Side-chain swaps in a minibinder for RNA 3'-terminal phosphate cyclase-like protein

The target is a eumetazoan RNA 3'-terminal phosphate cyclase-like protein.

Target sequence: MAPRREDILEYDGCNFLRQRLLLSTLSGKPVRVKGIRSDDNEPGLREFEVNLIRLLDKLTNGSTIEVNETGTSLYYQPGLLIGGTLEHECCKQRGIGYYLEVLLGLGPFCKKPLSIILRGVTNNETDPSVDSVKLSAMPTLKKFLIVDDGMEFKINKRGMAPEGGGEVFFRCPNLKQLRPLVFLNPGKIKRIRGTAYAARVSPAIANRIIDAAKGVLLKFL

Starting binder sequence: GDDDYVVYLDKAYNPVEEDITLHFIIVPKDPSLRGSITEEDYATETEDVEGVDAAAIDALTVN

Predicted structure:
Amino acid sequence: MAPRREDILEYDGCNFLRQRLLLSTLSGKPVRVKGIRSDDNEPGLREFEVNLIRLLDKLTNGSTIEVNETGTSLYYQPGLLIGGTLEHECCKQRGIGYYLEVLLGLGPFCKKPLSIILRGVTNNETDPSVDSVKLSAMPTLKKFLIVDDGMEFKINKRGMAPEGGGEVFFRCPNLKQLRPLVFLNPGKIKRIRGTAYAARVSPAIANRIIDAAKGVLLKFL
Amino acid sequence: GDDDYVVYLDKAYNPVEEDITLHFIIVPKDPSLRGSITEEDYATETEDVEGVDAAAIDALTVN
């Protein structure tokens, strides 16, 4: 496939790289990203971005990926978004959530139901935690799908930054259409739930944190 | 025991259950002591507060 020059989306810098690659993959339009950290002491793509590109290559069939010697220019021509059963070792520099944000967008549109094991850092200060994906993203995404119990997210192991060692499982059915959303009663909160998880420290700390947080919240009732 | 620790705080809104979950992940400050954490490694505490105005969430800070 040789798209005409005017069909190639061109960008400068690595801003919004995930979103640009996601939309390229869904639309079939190739992208070229230039000037990636060209003024930096260490120019070009970082390891976590290369890891993302490898993940996209696993998800697709027939993608073309070209990176120059310095990593400052990327050309991506997406292949067919296949999905299927996969495993991926995420980079420790970013959390599994960095990669999940792309997978949550691509999953429903794969030709085969996606079933993937991701290994790496489950919780860090930068990326969405696997906990927030399970508790927020999963219910939200299920609300858009036609009633289907095929979507699943499991946290098998937690691996905190910087060491990682965590593992999650994500399964996403391929969907035929999105459910229309009707919001009649938007934006109210019934409950705030605080959950404290203490690992390899005194269990009493979890209770102290919960009590302190509850005290702050109660001042606003 | 009660040695140095760090707290990671995450907030998650669930539009189906209409709730907000605050996750406090408490681990040793020394990264070499953390390792992989399974369900057997947790001590878990959970508390619910109902009737909270949504605006109160913005007032939360780690103290």
């Amino acid at each position: 496939m040789a798209p005409r020059r005017e069909d190639i989306l061109e960008y400068d810098g690595c801003n919004f790289l995930r979103q640009r690659l996601l939309l390229s993959t869904l639309s079939g339009k190739p992208v070229r990203v230039k000037g990636i950290r060209s003024d930096d002491n260490e120019p070009g793509l970082r390891e976590f971005e290369v890891n993302l590109i490898r993940l996209l290559d696993k998800l697709t069939n027939g993608s073309t990926i070209e990176v120059n010697e310095t990593g400052t220019s990327l050309y991506y021509q997406p292949g067919l978004l296949i999905g299927g059963t996969l495993e991926h070792e995420c980079c420790k520099q970013r959390g599994i959530g960095y990669y999940l944000e792309v997978l949550l967008g691509l999953g429903p549109f794969c030709k085969k139901p996606l079933s993937i094991i991701l290994r790496g850092v489950t919780n860090n200060e930068t990326d969405p935690s696997v906990d927030s994906v399970k508790l927020s993203a999963m219910p939200t995404l299920k609300k858009f799908l036609i009633v289907d119990d095929g979507m699943e997210f499991k946290i098998n192991k937690r691996g905190m930054a910087p060491e990682g060692g965590g593992e999650v499982f994500f399964r996403c059915p391929n969907l035929k259409q999105l459910r229309p959303l009707v919001f009649l009663n938007p934006g109210k909160i019934k409950r705030i739930r605080g959950t404290a998880y203490a690992a390899r420290v005194s269990p009493a700390i979890a209770n102290r944190i919960i009590d302190a947080a509850k005290g702050v919240l109660l001042k606003f009732l | 025991g009660d040695d140095d620790y760090v707290v990671y705080l995450d907030k998650a809104y669930n539009p189906v259950e209409e709730d907000i979950t605050l996750h406090f992940i408490i681990v040793p400050k020394d990264p070499s002591l953390r390792g992989s954490i399974t369900e057997e490694d947790y001590a878990t505490e959970t508390e619910d507060v109902e009737g909270v105005d949504a605006a109160a969430i913005d007032a939360l800070t780690v103290n």

All structures and binding effects described here are computed predictions, not laboratory measurements.

Q: His23, on the binder's second strand, rests against target Asp131, Leu135 and Tyr197. What does H23R do?

A: Predicted binding is about the same, so the starting sequence remains the working design. Arginine adds a salt bridge to target Asp131 and a hydrogen bond to Tyr197, but repulsion from nearby target Arg158 may cancel the benefit.

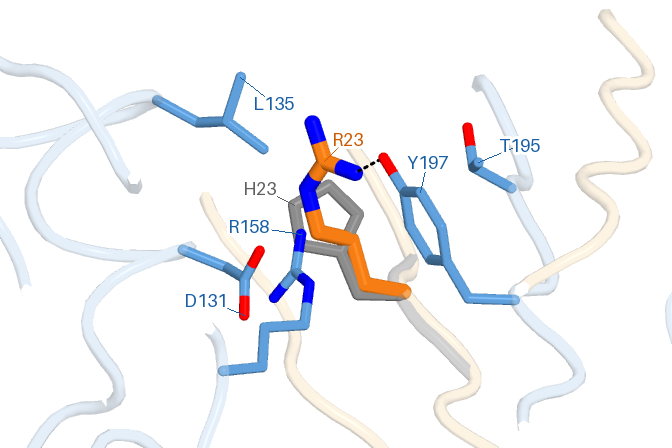
H23R, with the old side chain gray, the new one orange, and target residues including Asp131, Arg158 and Tyr197 blue. Here and below, any dashes link polar atoms that lie close in one sampled model; the text counts only contacts that most of the models share.

Q: Binder loop residue Asp2 hydrogen-bonds to target Ser202. What if D2E lengthens it?

A: The prediction is level, and Asp2 stays. Glutamate leaves target Ser202 for a salt bridge with Arg208, apparently an even trade.

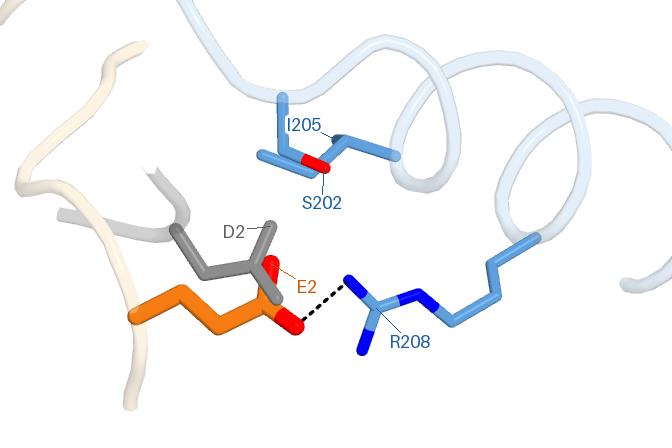
D2E near target Ser202, Ile205 and Arg208.

Q: Ile20, on the binder's second strand, touches target Ile189 and forms backbone hydrogen bonds with Arg191 and Arg193. How does I20G fare?

A: It comes out far ahead in the prediction and becomes the working design. Glycine keeps the backbone bonds, and binder Ala54 now meets target Ile189. The isoleucine may have crowded the spot where the binder's helix approaches the target.

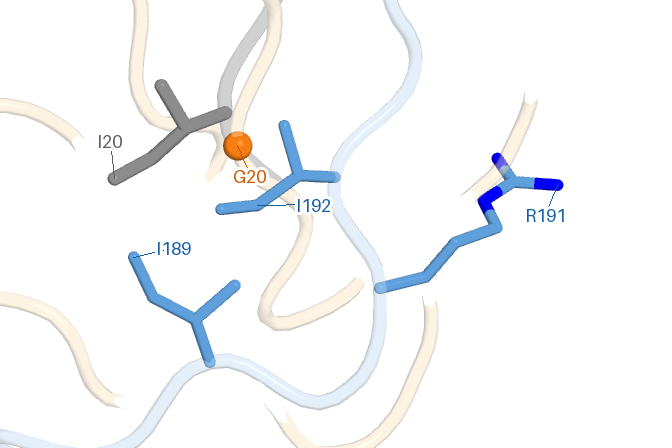
I20G beside target Ile189, Arg191 and Ile192.

Q: The binder's second-strand Ile26 nestles among target Ala198, Val201, Ile205, Ala206 and Ile209, while its loop residue Asp41 forms a salt bridge with target Arg200. What follows from I26L/D41V?

A: The pair is predicted to impair binding and is dropped. Leucine loses touch with target Ala198, and valine gives up the salt bridge to lie against target Tyr197 and Ala199. Either loss could be responsible.

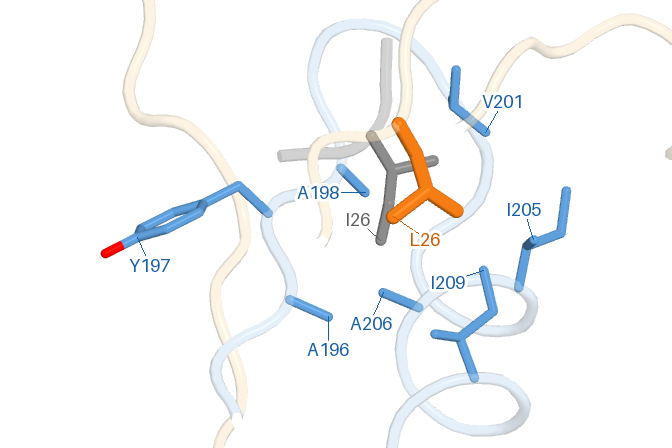
I26L among target Ala198, Val201, Ile205, Ala206 and Ile209.

Q: Binder His23 still lies against target Asp131, Leu135 and Tyr197. What about H23V?

A: This swap is predicted to improve binding and is kept. Valine touches target Asp131 and Tyr197 but no longer Leu135. Its preference for strands may help, and unlike arginine it brings no positive charge near target Arg158.

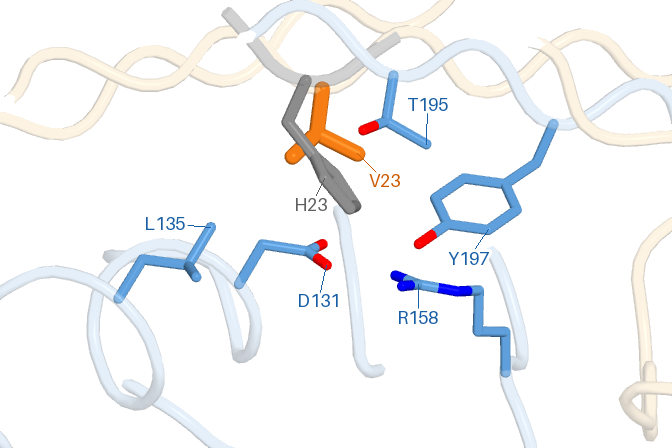
H23V with target Asp131, Leu135, Arg158 and Tyr197.

Q: Binder loop residue Val16 touches target Lys143. Tyr42, on the binder's third strand, hydrogen-bonds to target Arg158 and contacts Tyr197 and Ala199. How does V16D/Y42F compare?

A: It falls far behind in the prediction, and neither swap is kept. The binder cannot be placed reliably on the target, so no contacts explain the result or separate the added charge from the lost hydroxyl.

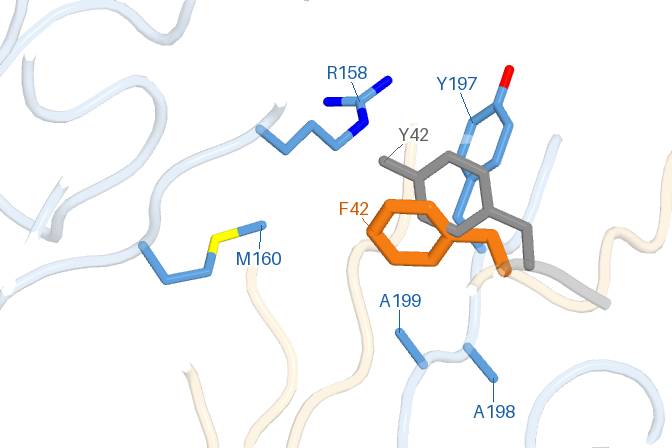
Y42F with target Arg158, Tyr197 and Ala199.

Q: Asp10, on the binder's first strand, hydrogen-bonds to target Asn123 and Ser129 and sits near Asp131. What does D10T change?

A: The design comes out ahead in the prediction and is carried forward. Threonine keeps the bond to target Ser129, loses that to Asn123, and settles against Asp131 and Ser132. Relief of repulsion between the two aspartates is the likely reason.

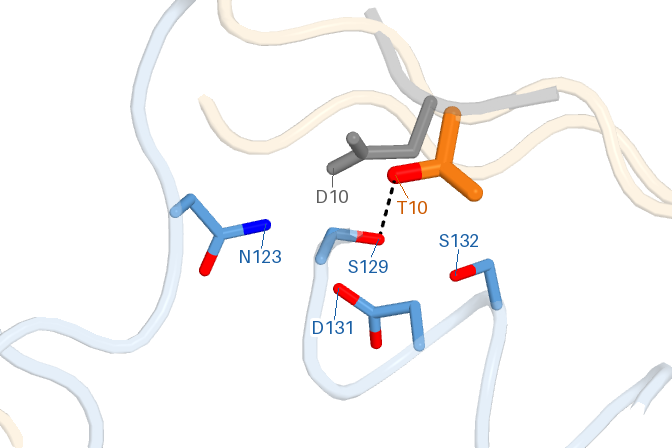
D10T near target Asn123, Ser129, Asp131 and Ser132.

Q: Arg34, in the binder's long loop, leans on target Met160 and pairs with its backbone. What happens with R34G?

A: Predicted binding hardly moves, and Arg34 stays. Glycine preserves the backbone bond, suggesting that the main chain matters more here than the arginine side chain.

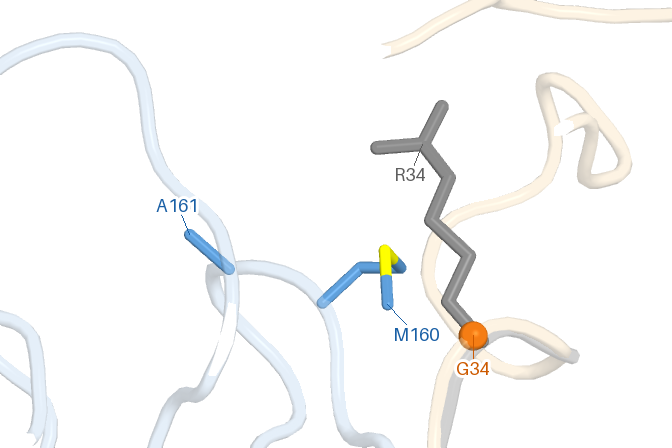
R34G beside target Met160 and Ala161.

Q: And if the same binder arginine, lying against target Met160, undergoes R34E?

A: This is predicted to impair binding greatly and is set aside. The backbone at this position now bonds to target Arg200 instead of Met160, while binder Pro31 and Gly35 lose their contacts with target Pro162 and Arg200, respectively. Since glycine is tolerated, the cost probably comes from glutamate rearranging the loop.

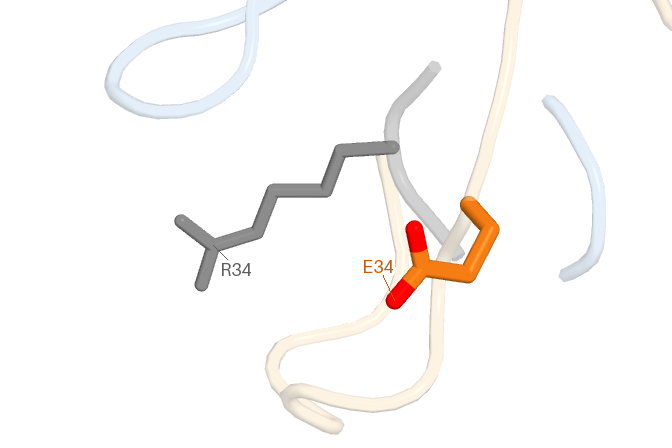
R34E, with the old binder laid onto the new pose and no target residue close enough to draw.

Q: Binder Asp41 pairs its charge with target Arg200. What comes of reversing that charge with D41R?

A: The design comes out behind in the prediction, so Asp41 remains. Arginine makes a backbone bond with target Ala198 and touches Pro203, but the salt bridge is gone. I26L/D41V also loses that bridge, which suggests it is useful.

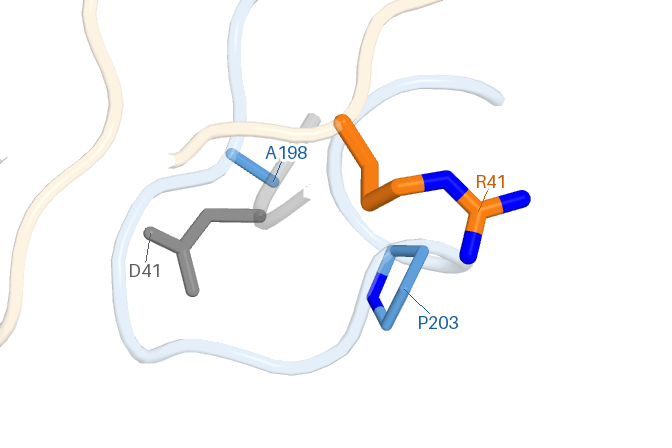
D41R near target Ala198 and Pro203, with the old binder laid onto the new pose.

Q: The binder's third-strand Glu45 contacts target Ala206, Asn207 and Ile210, and its tail residue Leu60 contacts target Ala213, Val216 and Leu217. Where does E45A/L60V land?

A: It lands ahead in the prediction, and both swaps join the working design. Alanine keeps the same neighbours, while valine loses only target Ala213. Removing a charge from a largely nonpolar patch may help, but neither swap is tested alone.

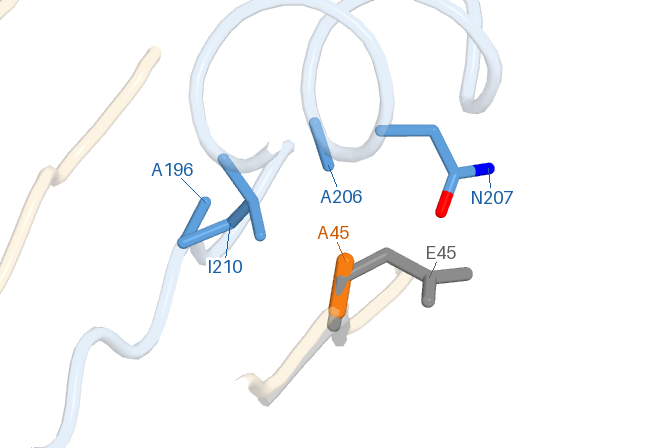
E45A with target Ala196, Ala206, Asn207 and Ile210.

Q: Tyr13, on the binder's first strand, touches target Ile189 and bonds through its backbone to target Ser136. What is the effect of Y13E?

A: The prediction is essentially unchanged, and Tyr13 is retained. Glutamate maintains both contacts, so the aromatic ring seems dispensable.

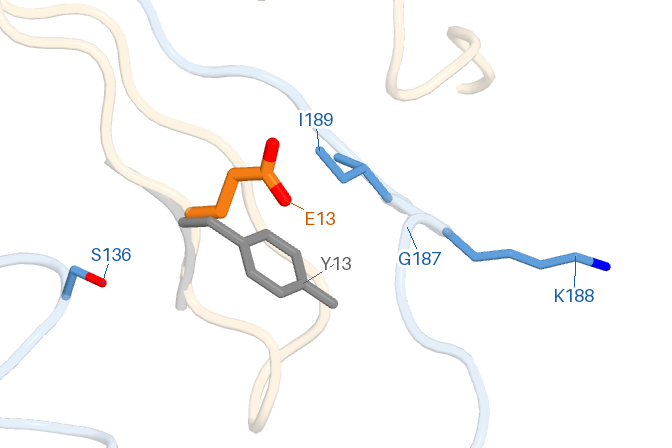
Y13E near target Ser136 and Ile189.

Q: Binder loop residue Ser36 makes backbone hydrogen bonds to target Arg158, Gly164 and Arg200. How does S36A do?

A: It roughly ties with the working design in the prediction and is not adopted. Alanine loses the bond to target Gly164 but holds the others, so the serine hydroxyl appears to add little.

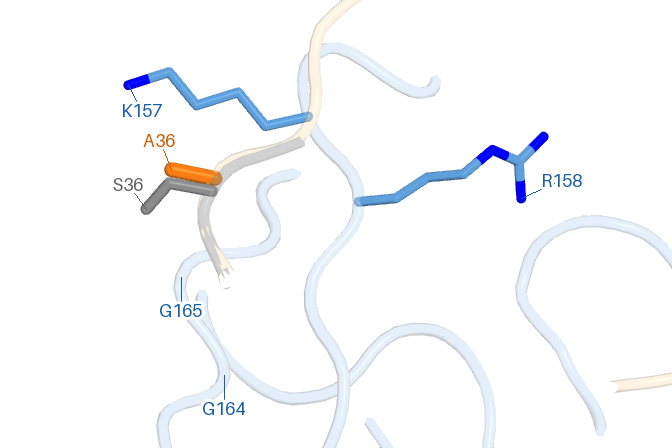
S36A beside target Lys157, Arg158, Gly164 and Gly165.

Q: In the same binder loop, Leu33 also bonds through its backbone to target Arg200. What results from changing it along with Ser36, as L33E/S36Q?

A: Binding is predicted to suffer, and both swaps are discarded. Glutamate only grazes target Arg200, and glutamine bonds to target Gly165 in place of Arg158 and Gly164. Binder Arg34 also loses its backbone pairing with target Met160. A shifted loop is the likely cause, though either swap could drive it.

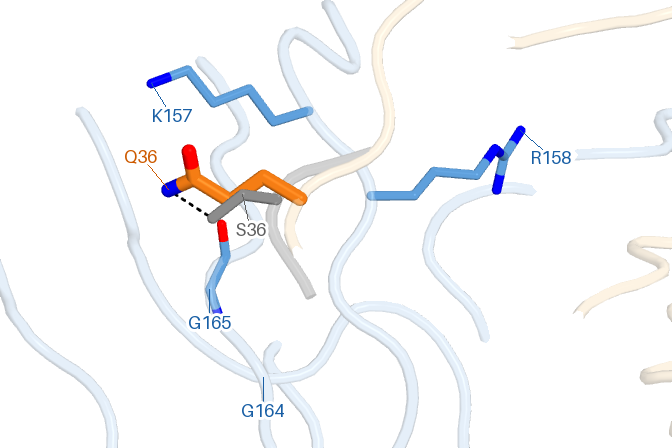
S36Q with target Lys157, Arg158, Gly164 and Gly165.

Q: Glu18 opens the binder's second strand with a salt bridge and backbone pairing to target Lys190. What does E18N bring?

A: The two designs are about even in the prediction, and Glu18 stays. Asparagine keeps the pairing, touches target Pro186 and bonds to the backbone of Lys188, perhaps making up for the lost salt bridge.

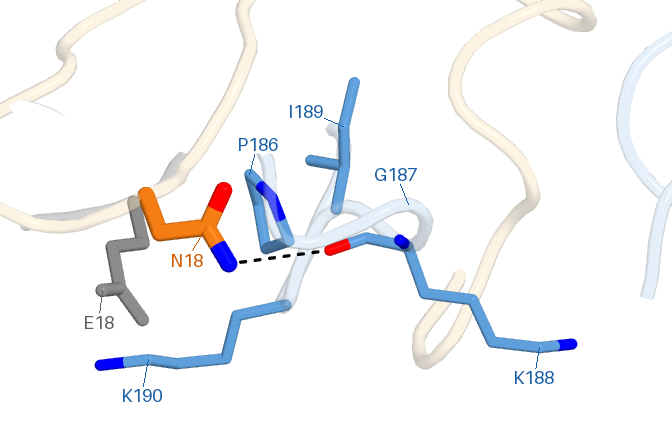
E18N near target Pro186, Lys188 and Lys190.

Q: The binder's third-strand Ala43 touches target Pro203, and its helical Ala56 touches target Leu217 and Phe220. How does A43W/A56V turn out?

A: It comes out behind in the prediction, so both alanines remain. Tryptophan reaches further, to target Ala206 and Asn207, and valine keeps the same neighbours, while binder Glu18 loses its salt bridge to target Lys190. Extra bulk at either site may disturb the fit.

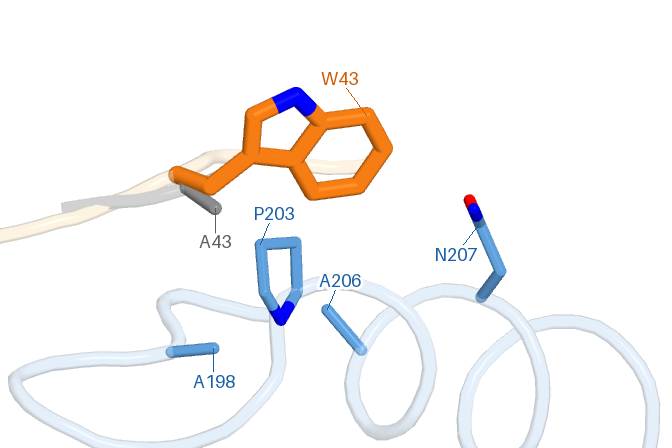
A43W with target Ala198, Pro203, Ala206 and Asn207.

The best design overall carries D10T/I20G/H23V/E45A/L60V. It comes out far ahead of the start in the prediction, with a confidently modelled interface.

Final binder sequence: GDDDYVVYLTKAYNPVEEDGTLVFIIVPKDPSLRGSITEEDYATATEDVEGVDAAAIDAVTVN

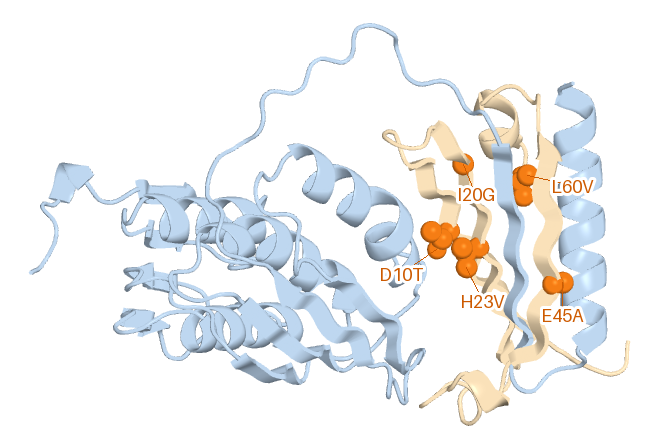
The final complex, with the target pale blue, the binder pale orange and side chains that differ from the start as orange spheres.

The predictions favor a binder whose second and third strands form backbone hydrogen bonds along the target stretch from Lys190 to Ala199. Around this pairing, nonpolar binder residues Phe24, Ile26, Ala56 and Val60 cover the target helix running from Ile205 to Phe220. Acidic binder residues Asp41, Glu47 and Asp48 meet target Arg200, Lys214 and the Arg191 and Arg193 pair, respectively.

On the binder, the clearest preference is for glycine over isoleucine at position 20. Compact, uncharged side chains are favored near target Asp131, with threonine at binder position 10 and valine at 23. Alanine at 45 and valine at 60 are supported as a pair, while positions 2, 13 and 18 tolerate the swaps tried.

The predictions argue against reversing the charge of binder Asp41, and against loop swaps such as R34E or L33E/S36Q that undo backbone pairing with target Met160. They also disfavor I26L/D41V, A43W/A56V and, strongly, V16D/Y42F, each judged only as a pair. Overall, modelled binding seems to gain more from easing crowding and charge conflicts around the paired backbones than from adding side-chain contacts.